# Designing an antibody Fv against the F subunit of a bacterial vacuolar H+-transporting two-sector ATPase

Target sequence: MDFYVIGDEHMVLGFGLVGIPGTIVSSGDQMLDEIKSVIEKNVKIIMVNERIADSVRDKIETMILKMDFPLVIEIPDRNGPLPDRKSLRELLKSSIGFSL

Starting Fv, with heavy chain (HC) and light chain (LC) each numbered sequentially: VH: EVQLQESGPSLVKPSQTLSLTCSVTGDALSGYAISWIRKFPGNKLEYMGYINFIGETGYHPSLKSRISITRDTSKNQYYLQLNSVTTEDTATYYCARGGIIYWGQGTSVTVSS VL: DIVLTQSPATLSVTPGDSVSLSCRASQSIDDFLHWYQQKSHESPRLLIKYASQSVSGIPSRFSGSGSGTDFTLSINSVETEDFGMYFCQQAIKELDTFGGGTKLEIK

All structures and binding effects described here are computed predictions, not measurements.

## Round 1: HC F53K and HC G98N

HC F53 in CDR-H2 rests against target L71, and HC G98 in CDR-H3 only grazes target K66. What happens when they become lysine and asparagine?

Prediction: Together the swaps are expected to boost binding, and this becomes the working design. HC K53 still meets L71 and adds hydrogen bonds to the backbone of target I64 and M67. HC N98 forms a backbone-to-backbone hydrogen bond with K66, and HC N52 settles against target L65. Engaging the target's exposed backbone probably helps, though neither swap can be credited alone.

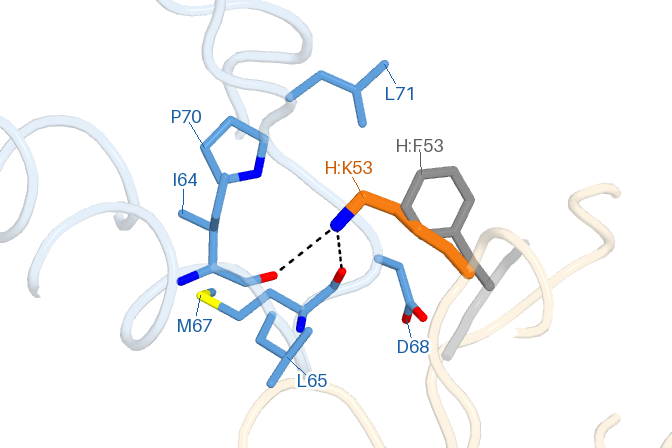
HC F53K with target I64, L65, M67, D68, P70 and L71; in close-ups the old side chain is gray, the new one orange and the target blue. In every panel, a dashed line is a polar contact in that particular model; only those that persist from model to model count as bonds in the text.

## Round 2: HC K53W and HC R97K

HC K53 now bonds to the target backbone, while HC R97 in CDR-H3 forms a salt bridge with target D68. How do tryptophan and lysine compare?

Prediction: Predicted affinity is lower, so both swaps are dropped. HC K97 keeps the salt bridge, and HC W53 touches target L71 but makes neither of the lysine's hydrogen bonds. The bond from HC N98 to target K66 also disappears. Losing these polar links is the likely cost.

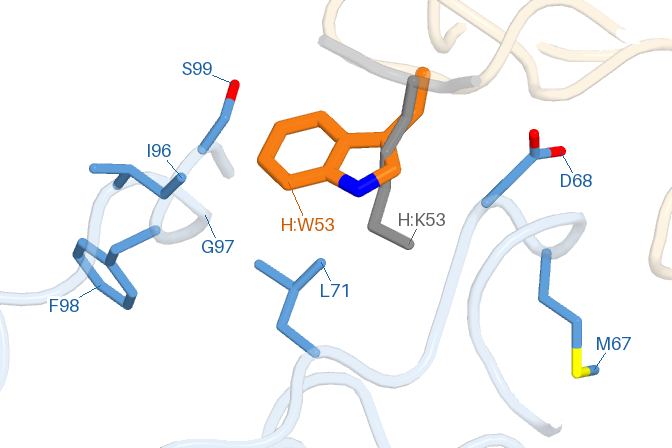
HC K53W with target M67, D68, L71 and I96 to S99.

## Round 3: LC K49D and LC Y50S

Framework residue LC K49 pairs with target E40, and LC Y50 in CDR-L2 lies against target K36. What do an aspartate and a serine do here?

Prediction: The variant ranks far lower and is set aside. LC D49 puts a negative charge beside E40, and LC S50 scarcely reaches K36. Repulsion in place of a salt bridge, together with the missing ring, plausibly explains the drop.

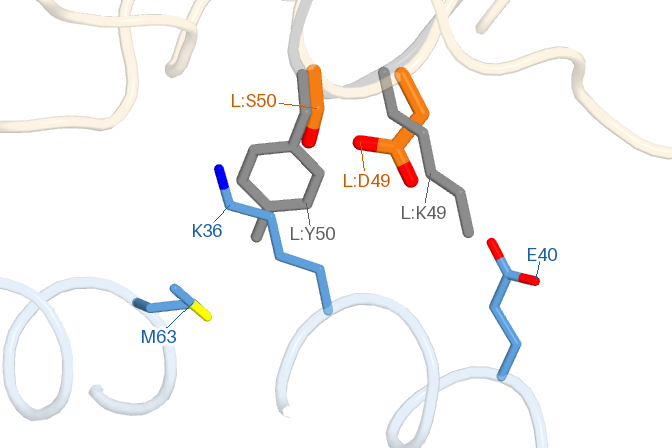
LC K49D and LC Y50S with target K36, E40 and M63.

## Round 4: HC Y32G and LC D31Y

HC Y32 in CDR-H1 leans on target D68. LC D31 in CDR-L1 forms a salt bridge with target K36 but sits near the like-charged target D33. How do glycine and tyrosine fare?

Prediction: The pair is predicted to diminish binding sharply, and the working design stands. Both new residues make only faint contact. Any relief from repulsion at D33 seems outweighed by losing the salt bridge, the ring against D68, or both.

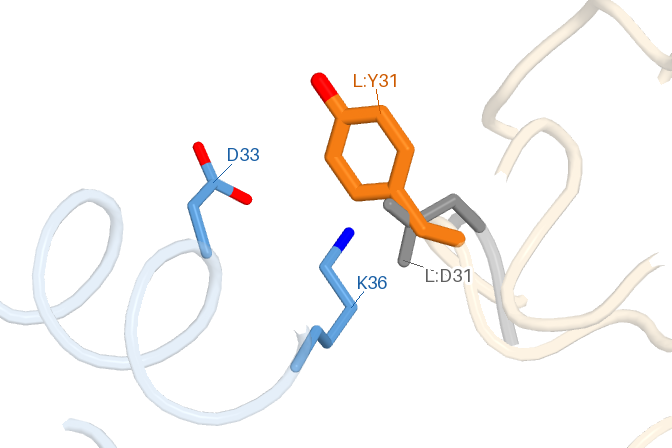
LC D31Y with target D33 and K36.

## Round 5: HC A33W and LC Y50V

The small HC A33 in CDR-H1 touches target K66, and LC Y50 covers target K36. What if the first grows and the second shrinks?

Prediction: This variant is far inferior by the score and is discarded. HC W33 reaches target L65 and K66, but HC Y50 loses both and HC N52 loses L65, suggesting that the bulky ring crowds out its neighbors. LC V50 hardly meets K36. A few contacts gained elsewhere apparently do not compensate.

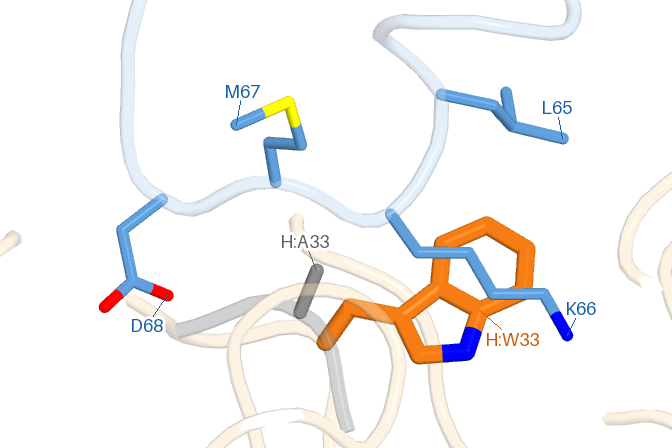
HC A33W with target L65, K66, M67 and D68.

## Round 6: LC Y50E and LC L95F

LC Y50 lies along target K36, whereas LC L95 in CDR-L3 has no lasting target contact. What follows from glutamate and phenylalanine?

Prediction: Predicted affinity is much lower, and neither swap is kept. LC E50 touches K36 without forming a salt bridge, and LC F95 stays off the target. HC N52 and LC E94 lose target L65, and HC N98 loses its bond to target K66. Glutamate may be a poor substitute for a broad ring, or phenylalanine may disturb its loop.

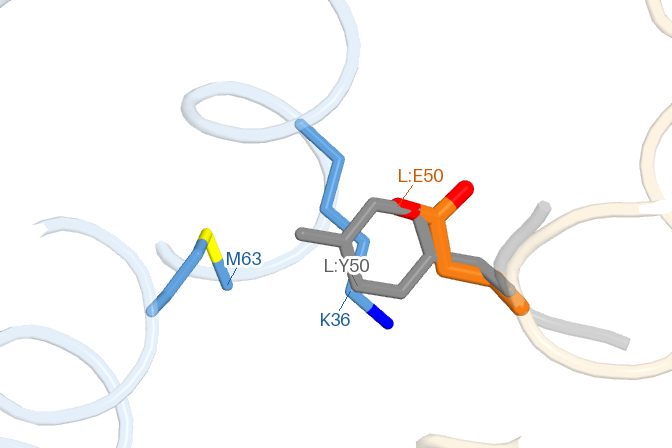
LC Y50E with target K36 and M63.

## Round 7: HC Y32D and HC S35T

HC Y32 rests on target D68, and HC S35, also in CDR-H1, brushes target K66. How does the design respond to aspartate and threonine?

Prediction: It ranks far lower, leaving the working design unchanged. HC D32 still touches D68, but now two negative charges sit together. HC T35 is as marginal a contact as the serine, so repulsion is the likelier cause, though the swaps are not tested separately.

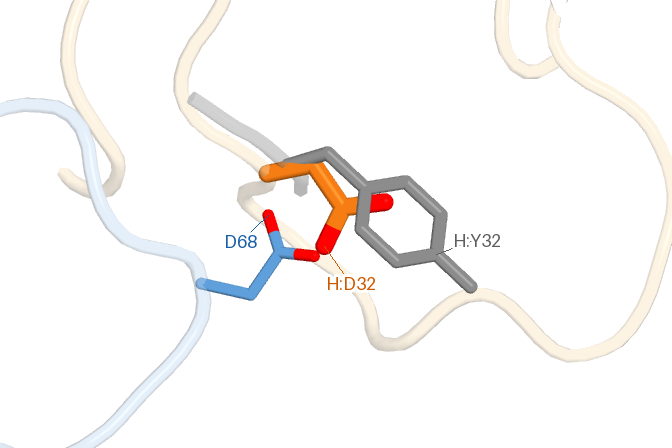
HC Y32D with target D68.

## Round 8: LC Q53M

LC Q53 in CDR-L2 makes only glancing contact with target K36 and E40. What does methionine change?

Prediction: This single swap is predicted to boost binding and joins the working design. LC M53 nestles against K36, although HC N52 loses target L65. Lysine has a long hydrocarbon stem beneath its charged tip, and a flexible, nonpolar methionine probably covers it better than glutamine does.

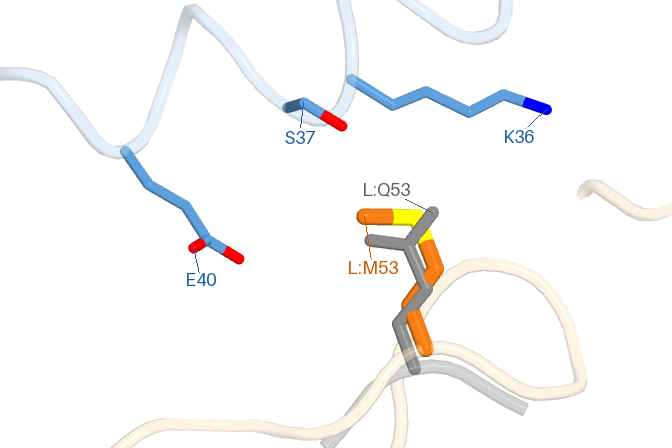
LC Q53M with target K36, S37 and E40.

## Round 9: HC I54V and LC F32S

HC I54 in CDR-H2 makes no steady contact, while LC F32 in CDR-L1 sits against target K59 and M63. What is the effect of making both smaller?

Prediction: The result is inferior by the score and is not carried forward. Neither new residue holds any contact with the target. The loss probably comes from removing the phenyl ring, which suits the nonpolar M63 and the stem of K59.

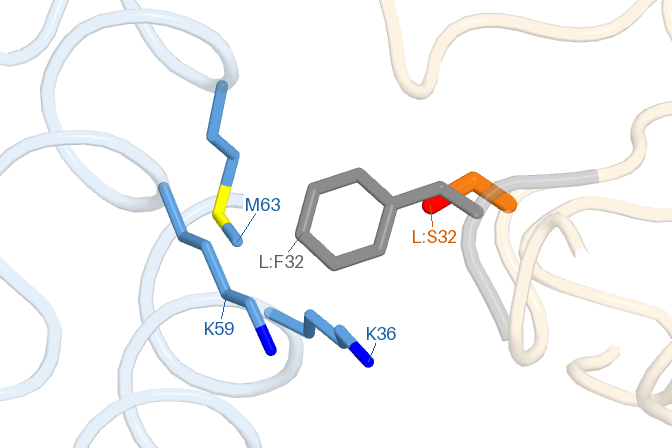
LC F32S with target K36, K59 and M63.

## Round 10: HC I54F and LC Y50L

HC I54 stands clear of the target, and LC Y50 contacts target K36. How do phenylalanine and leucine perform in their places?

Prediction: The swaps are predicted to diminish binding greatly, so both are dropped. HC F54 just skims target L71 and I96, and LC L50 still touches K36. The contacts do not explain so large a fall, although every variant so far that lacks LC Y50 has fared poorly.

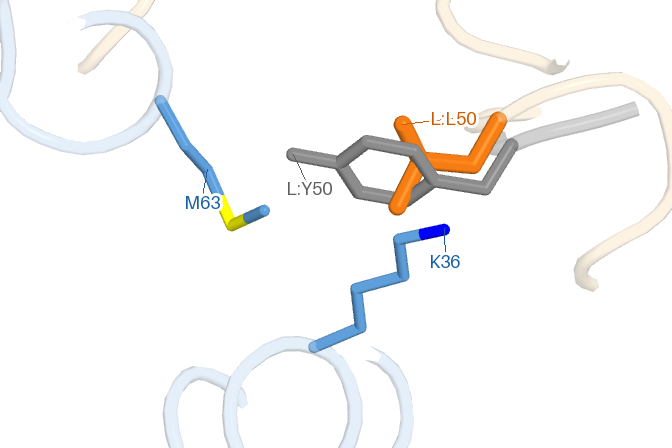
LC Y50L with target K36 and M63.

## Round 11: LC K49E and LC Y50E

LC K49 holds its salt bridge to target E40, next to LC Y50 on target K36. What happens with glutamate at both positions?

Prediction: Predicted affinity is far lower, and the working design stays. LC E49 loses contact with the target. LC E50 remains against K36, but LC M53 no longer does, and LC E94 leaves target L65. Giving up both the salt bridge and the ring probably loosens the light chain's hold.

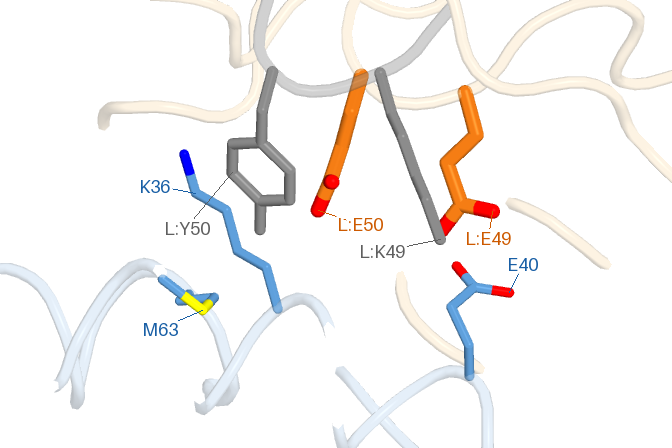
LC K49E and LC Y50E with target K36, E40 and M63.

## Round 12: HC I100L and LC L95I

Neither HC I100 in CDR-H3 nor LC L95 touches the target consistently. What comes of exchanging each for its isomer?

Prediction: The variant ranks higher and becomes the working design. HC L100 remains away from the target, LC I95 just grazes target K66, and a hydrogen bond from HC Y47 to K66 is lost. These contacts do not account for the gain; a subtle change in how the two loops sit is one possibility.

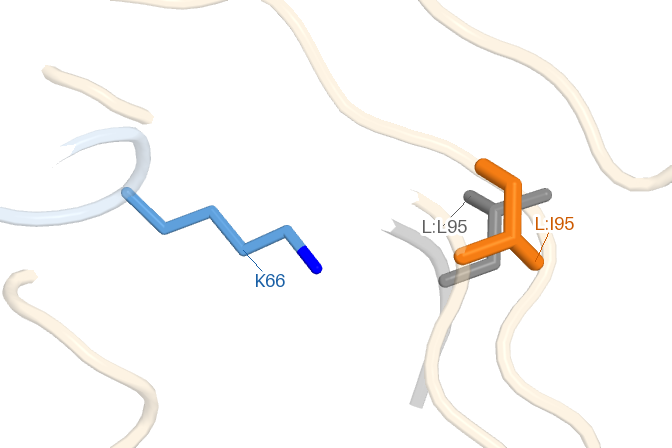
LC L95I with target K66.

## Round 13: LC D30G and LC D31L

In CDR-L1, LC D30 forms a salt bridge with target K59, and LC D31 forms one with target K36 while lying near target D33. What if both become uncharged?

Prediction: The design is far inferior by the score, and the aspartates stay. LC G30 makes no steady contact and LC L31 only brushes K36. As in round 4, removing the like charge near D33 does not appear to repay the lost attraction to lysine.

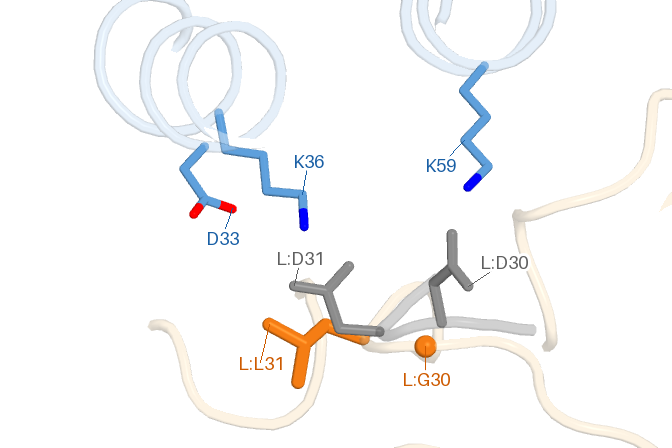
LC D30G and LC D31L with target D33, K36 and K59.

## Round 14: HC Y32H and LC I92F

In the current working design HC Y32 touches target D68 only lightly, as LC I92 in CDR-L3 does target K59 and T62. How do histidine and phenylalanine compare?

Prediction: Predicted affinity is about the same, and the swaps are not adopted. HC H32 lies against D68 and hydrogen-bonds to it, and HC A33 gains contacts with target M67 and D68, but HC N98 no longer rests on D68. LC F92 remains peripheral. The gains and the loss may roughly cancel.

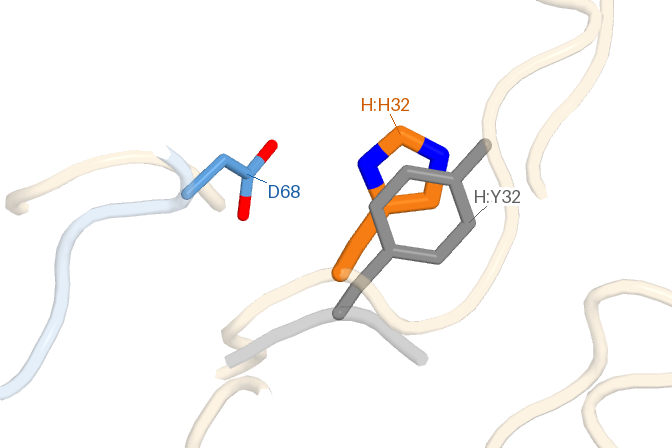
HC Y32H with target D68.

## Round 15: LC Y50P

LC Y50 now spans target K36 and M63. What does proline alone do?

Prediction: It is predicted to diminish binding steeply and is rejected. LC P50 keeps K36 but loses M63, and contacts gained elsewhere do not rescue it. Proline may also strain the loop, but the similar results with serine, valine, glutamate and leucine, each paired with another swap, suggest that the tyrosine itself matters.

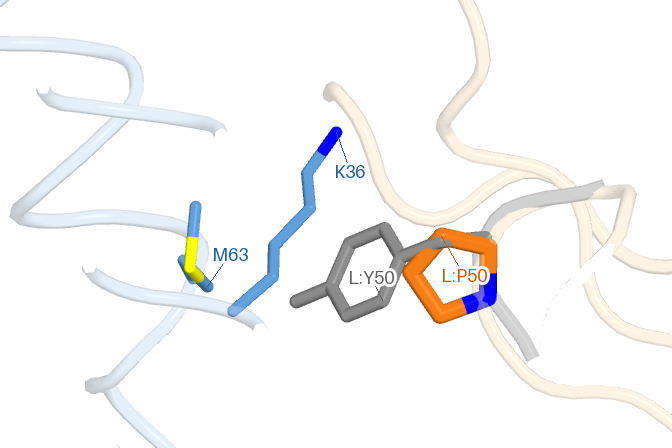
LC Y50P with target K36 and M63.

## The final design

The best design overall comes from round 12 and carries HC F53K, G98N and I100L with LC Q53M and L95I. It ranks far higher than the start, and its interface is modelled with confidence.

Final sequence: VH: EVQLQESGPSLVKPSQTLSLTCSVTGDALSGYAISWIRKFPGNKLEYMGYINKIGETGYHPSLKSRISITRDTSKNQYYLQLNSVTTEDTATYYCARNGLIYWGQGTSVTVSS VL: DIVLTQSPATLSVTPGDSVSLSCRASQSIDDFLHWYQQKSHESPRLLIKYASMSVSGIPSRFSGSGSGTDFTLSINSVETEDFGMYFCQQAIKEIDTFGGGTKLEIK

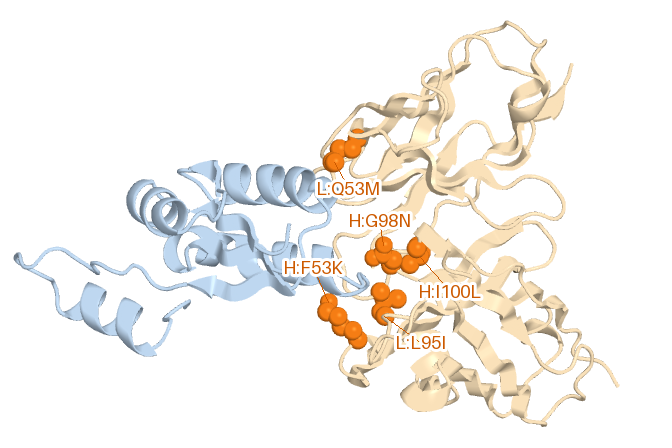
The final complex, with the target pale blue, the binder pale orange and side chains that differ from the start as orange spheres.

## What does this target want from a binder?

Along the target's K66 to D68 loop, the predictions favor hydrogen bonds to the backbone and complementary charges. In the final model HC K53 bonds to target M67, HC N98 to D68, and HC G99 and LC E94 to K66. LC D96 pairs with K66 and HC R97 with D68, while a small HC A33 leaves room for HC Y50 against target L65 and K66.

On the target's helices, they favor acidic LC D30 and D31 facing K59 and K36, and basic LC K49 facing E40. Aromatic LC F32 and Y50, with nonpolar LC M53, cover target M63 and the lysine stems.

The predictions argue against replacing LC Y50, shrinking LC F32, neutralizing the CDR-L1 aspartates, putting tryptophan at HC 33 or HC 53, and placing acids beside target E40 or D68. Of these warnings, only the one for LC Y50 is backed by a swap tested alone.